The starting design is a nanobody set against a peptidase inhibitor family I36 protein from an unclassified Streptomyces.

Target sequence: MRKFWPMVAVGMAAAFLPVAAPQTTAAQELCPPGKFCLFENSNGRGHWASYTSATADVRRQGLTAARADLNASKHAWCLWSQPNYKGTKKVLPRSNQGLHNLGGSFLSAASASTPLC

Starting nanobody: EVQLVESGGGLVQPGGSLRLSCAASGRTDDVFFMAWFRQAPGQEREFVAGINLYRGTTLYADSVRGRFTNSRDNSKNTLYLQMNSLRAEDTAVYYCAAMTELVTVSRNPKDAMAYWGQGTLVTVSS

Numbering is sequential along each chain, with no antibody scheme applied. All structures and binding outcomes here are computational estimates, and none has been measured.

The binder's CDR2 surrounds target E29, where R55 forms a salt bridge and N52 and T57 make hydrogen bonds. Binder F32 and F33, in CDR1, cover target L30. CDR3 runs alongside the target strand W48–S50, pairing backbones through binder T104 and S106. This design serves as the initial lead.

## Candidate 1: V103Y and S106Y

Binder V103 grazes target P32, W48 and S50, while S106 rests on W48 and bonds to its backbone. The mutations are predicted to weaken binding. The pose shifts, with Y106 retaining the W48 contacts and Y103 only brushing target K35 and S50. The rings seem to add bulk without useful packing.

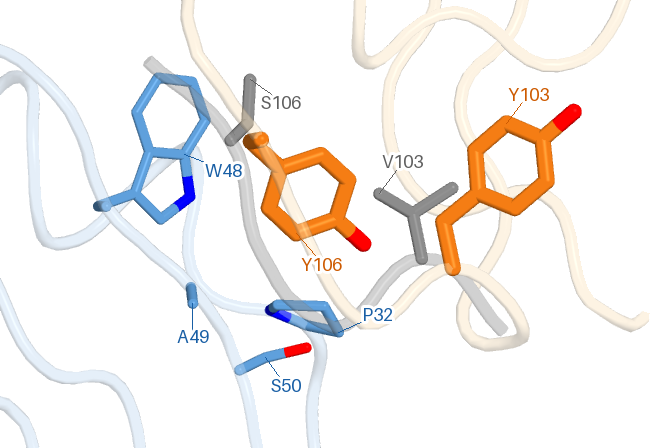
S106Y and V103Y near target P32, W48, A49 and S50, with the old binder overlaid on the new pose (old side chains gray, new orange, target blue). Each close-up shows one of several predicted models, with close polar atoms joined by dashes; the text counts only contacts that most of the models share.

## Candidate 2: F32R and R107Y

The binder's F32 covers target L30 through P33, and R107 lies against target H47. Computed binding drops sharply, and no reliable pose emerges. Charged arginine probably suits the nonpolar patch poorly, though R107Y may contribute.

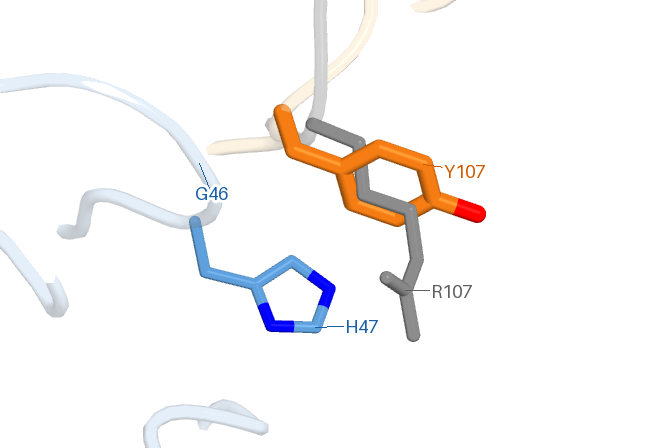
R107Y beside target G46 and H47, overlaid on the lead's pose.

## Candidate 3: Y54W and V105G

Y54 of the binder leans on target P33, and V105 on target A49 and Q61. This pair comes out far behind in the prediction, with its placement uncertain. Tryptophan could crowd P33, or glycine could loosen the strand-pairing segment.

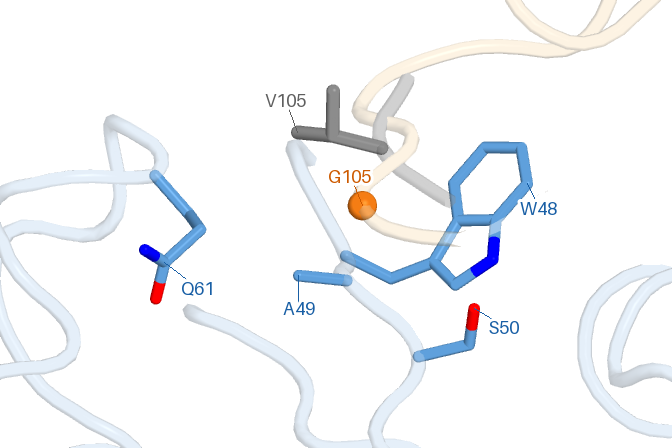
V105G near target W48, A49, S50 and Q61.

## Candidate 4: N52F and L59M

Binder N52 hydrogen-bonds to the backbone of target E29, while L59 touches A26 and E29. Predicted affinity is much lower, and the complex cannot be placed with confidence. Phenylalanine lacks the amide that makes this bond, a plausible cause that cannot be separated from L59M.

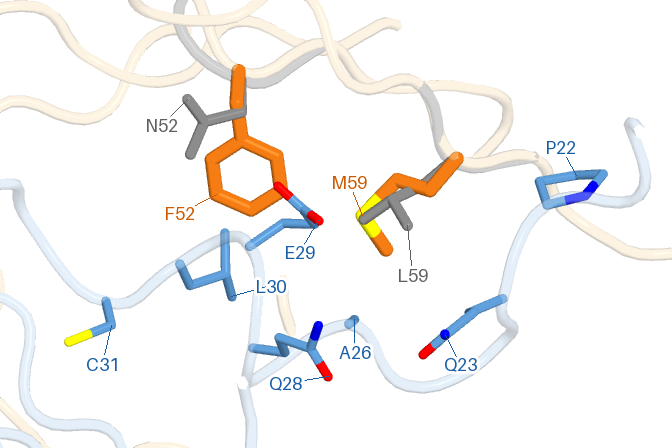
L59M and N52F near target A26, E29 and L30, overlaid on the lead's pose.

## Candidate 5: F32I and R55F

These mutations replace the binder's ring over target L30–P33 and its salt bridge to E29. The modelled interaction gets much weaker, leaving no dependable pose. Isoleucine may cover less of the patch, and phenylalanine cannot balance a carboxylate.

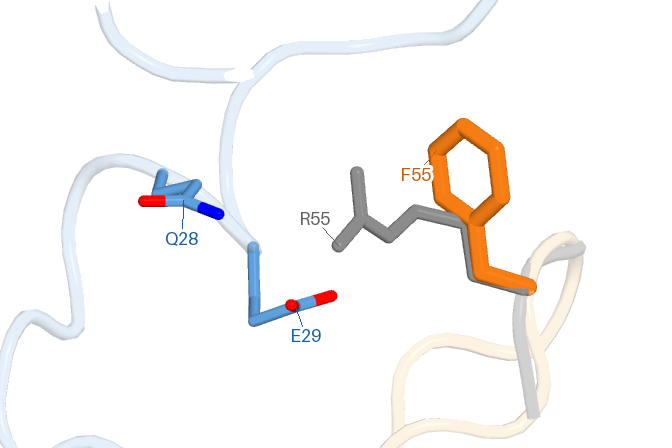
R55F beside target Q28 and E29, overlaid on the lead's pose.

## Candidate 6: Y54P and S106K

In the lead, Y54 contacts target P33 and S106 pairs with target W48. Computed binding falls steeply, and the binder finds no clear position. Proline may distort CDR2, while lysine may fit poorly beside W48.

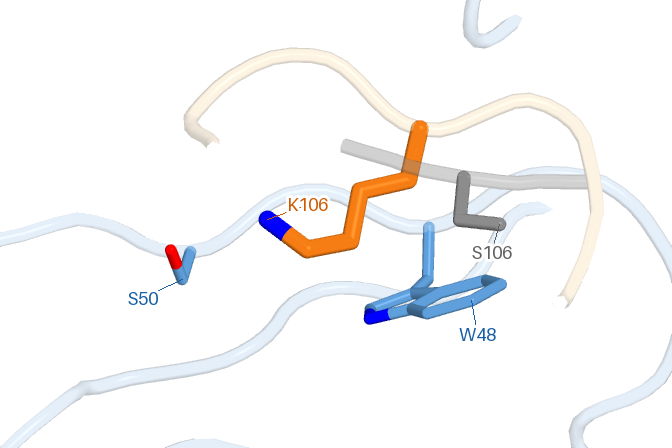
S106K near target W48 and S50.

## Candidate 7: R55Q and T104R

Binder R55 supplies the countercharge to target E29, and T104 pairs with the backbone of S50. The candidate lands well behind in the prediction, without a trustworthy pose. Glutamine gives up the charge, and a long arginine might disturb the strand pairing.

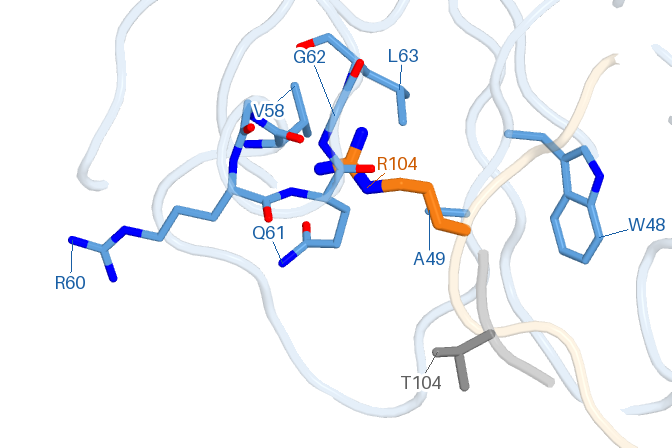
T104R near target W48, A49 and V58–L63, overlaid on the lead's pose.

## Candidate 8: F32G and N52R

The binder's F32 spans target L30–P33, and N52 sits against E29. Changing both is predicted to weaken binding greatly, and the docking is unresolved. Glycine would leave the patch uncovered, while arginine, despite its complementary charge, may be too long here.

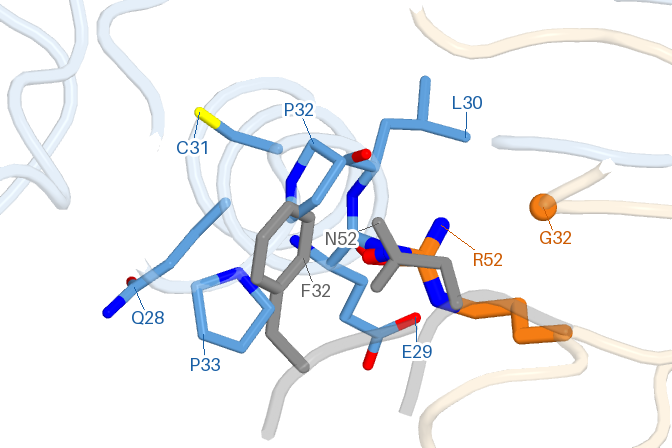
N52R and F32G along target Q28–P33.

## Candidate 9: V103I and V105A

Binder V103 lightly touches target P32, W48 and S50, and V105 meets A49 and Q61. Computed binding goes up, making this the current lead. In a shifted pose, I103 keeps the same faint contacts and A105 rests on A49 without Q61. The contacts do not explain the gain, though a smaller residue at 105 may let CDR3 settle.

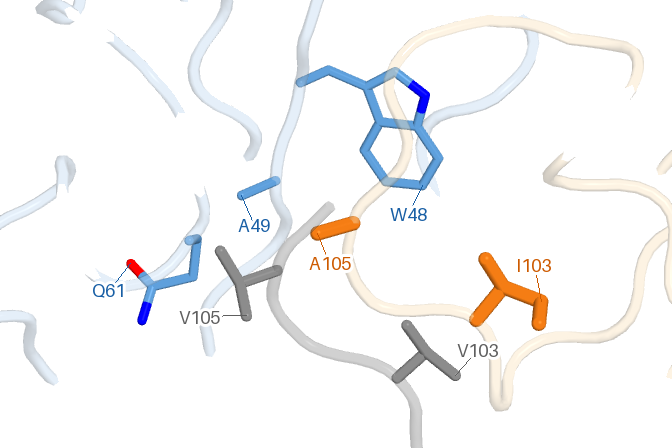
V105A and V103I near target W48, A49 and Q61.

## Candidate 10: N52F and L53M

Binder N52 bonds to the target's E29 backbone, whereas L53 has no stable target contact. Predicted affinity is far lower, and no convincing pose results. N52F has now fared badly with different partners, which casts suspicion on replacing the small amide with a ring.

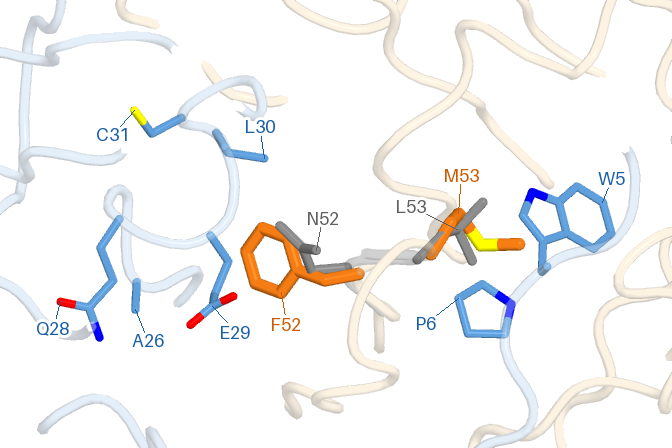
N52F and L53M near target A26 and Q28–C31, overlaid on the lead's pose.

## Candidate 11: A105Y and S106D

The binder's A105 sits on target A49, next to the pairing of S106 with W48. The modelled interaction becomes far weaker and its geometry uncertain. Tyrosine may be too large, or aspartate's charge unwelcome against the indole.

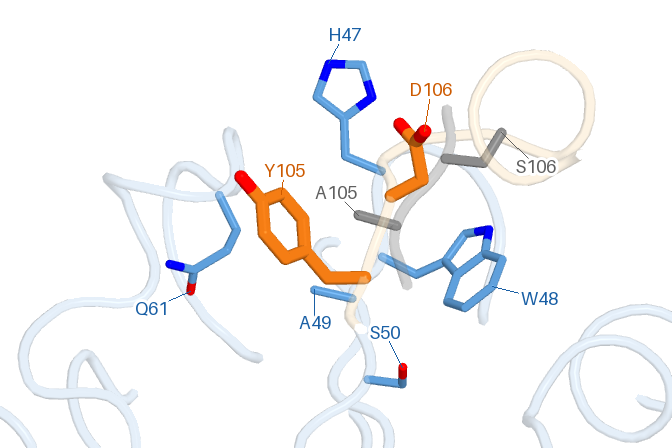
A105Y and S106D near target H47–S50 and Q61.

## Candidate 12: T58S and S106W

Binder T58 makes no lasting target contact, while S106 lies on target W48. Computed binding goes down substantially. S58 stays off the target and W106 preserves the backbone bond and packing, but the pose moves and binder M99 loses W48. The added bulk probably displaces the loop.

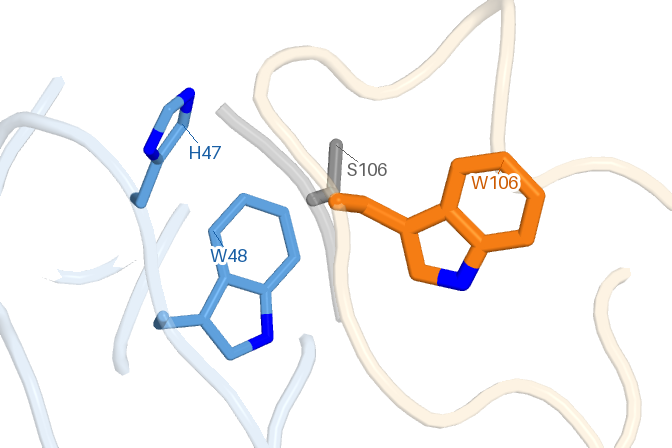
S106W beside target H47 and W48.

## Candidate 13: G56A and S106I

G56 in the binder has no persistent target contact, and S106 is paired with target W48. The prediction puts this candidate far behind, with no credible pose. Another larger residue at 106 suggests limited room, although alanine could also strain the CDR2 turn.

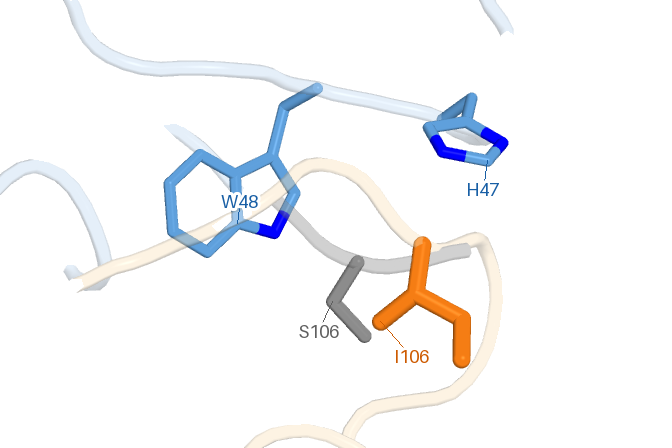
S106I beside target H47 and W48, overlaid on the lead's pose.

## Candidate 14: E101I and D111E

Binder E101 lies against target P33, and D111 has no steady partner on the target. These mutations are predicted to strengthen binding greatly, and the candidate becomes the current lead.

I101 packs against both P32 and P33, and its backbone bonds to target K35, while E111 remains out of contact. As the pose shifts, binder I103 settles onto P32 and gains a backbone hydrogen bond to S50. Binder R55 reaches Q28, though M99 leaves W48. A hydrocarbon side chain likely suits the proline rings better than a carboxylate, but D111E could help indirectly.

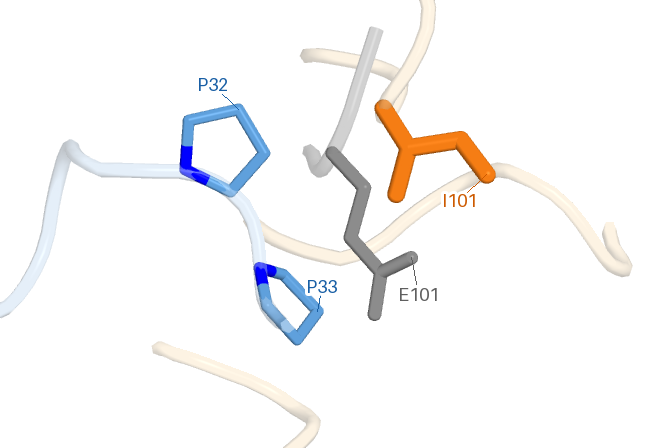
E101I beside target P32 and P33.

## Candidate 15: A105W and N108M

In the current lead, A105 touches target A49 and Q61, and N108 skims W48. Predicted affinity falls by a wide margin. W105 keeps those neighbours and adds target H47, but the pose shifts and M108 has no stable contact. As with tyrosine, a large ring at 105 may disturb how CDR3 sits despite touching more of the target.

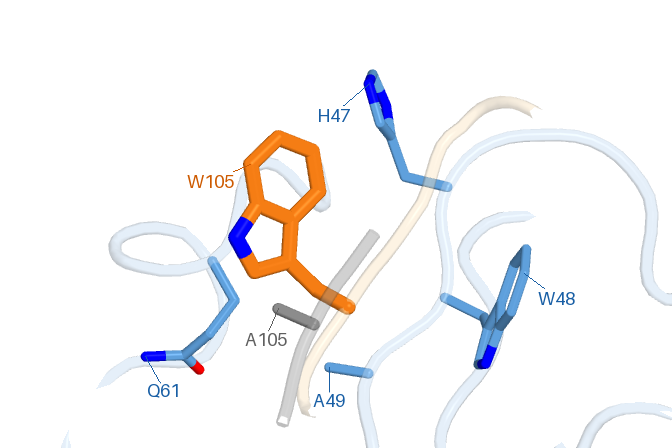
A105W near target H47, W48, A49 and Q61, with the old binder overlaid on the new pose.

## Candidate 16: L59I and P109I

Binder L59 contacts target A26 and E29, and P109 contacts L30. The modelled interaction gets stronger, so both mutations carry forward. In the adjusted pose, I59 retains only A26, I109 stays on L30, and binder T57 loses its hydrogen bond to E29. Isoleucine may fit L30 better than proline does, but the contacts alone do not account for the improvement.

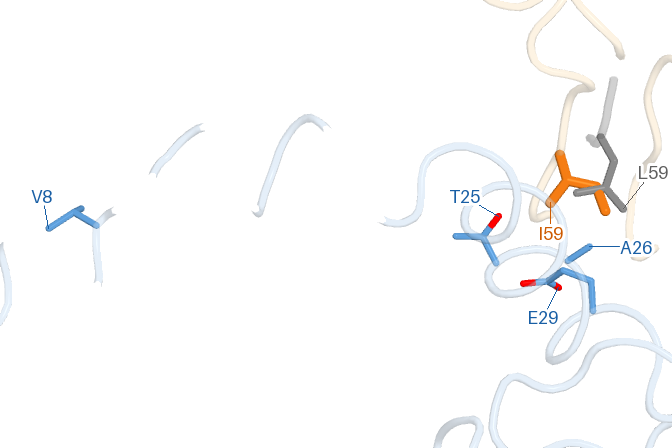
L59I near target V8, T25, A26 and E29.

## Candidate 17: N52Y and R55I

Both binder residues engage target E29, N52 by a backbone hydrogen bond and R55 by packing and a salt bridge. Computed binding is much reduced, and no pose is well supported. Removing the amide and the charge together probably leaves E29 poorly matched.

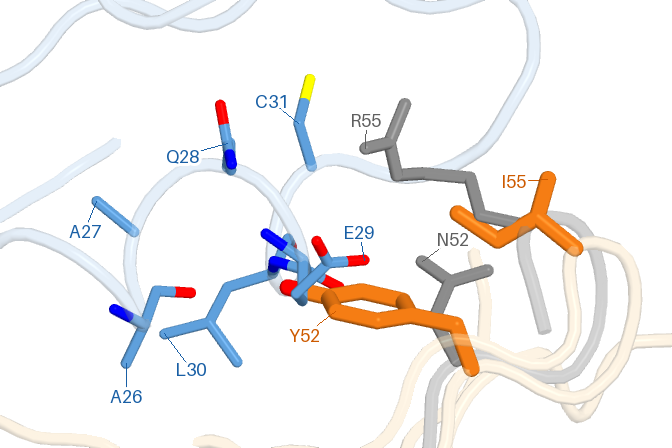
N52Y and R55I near target A26–C31, overlaid on the lead's pose.

## The final design and the target's preferences

Candidate 16 is the best overall, carrying L59I, E101I, V103I, V105A, P109I and D111E. Its modelled interface is confident, and its predicted binding is far stronger than the starting design's.

Final nanobody: EVQLVESGGGLVQPGGSLRLSCAASGRTDDVFFMAWFRQAPGQEREFVAGINLYRGTTIYADSVRGRFTNSRDNSKNTLYLQMNSLRAEDTAVYYCAAMTILITASRNIKEAMAYWGQGTLVTVSS

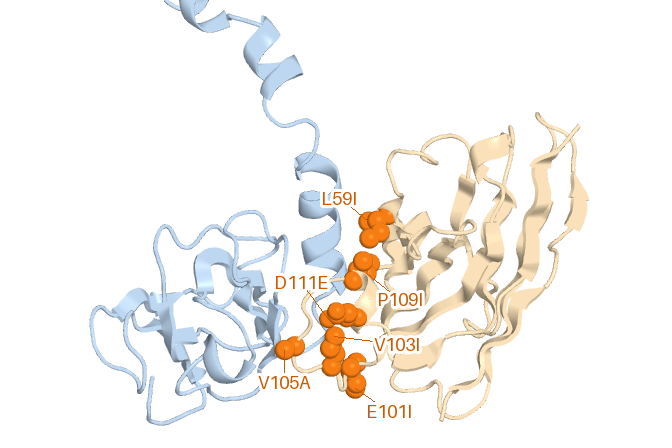
The final complex, with the target pale blue, the binder pale orange and side chains that differ from the start as orange spheres.

The predictions favor nonpolar cover over target L30, P32 and P33, supplied by aromatics at binder 32, 33 and 54 and isoleucines at 101, 103 and 109. Isoleucine at 59 covers target A26. Around target E29 they favor polar partners, namely a compact amide at binder 52 and a positive charge at 55. Along target W48–S50 they favor backbone pairing through binder 104 and 106, with small side chains such as alanine at 105 and serine at 106.

They disfavor large rings at binder 52 and 105, bulky or charged residues at 106, and the loss of F32 or R55. Because every mutation was tested as part of a pair, these preferences are inferences, firmest where different substitutions at one position point the same way.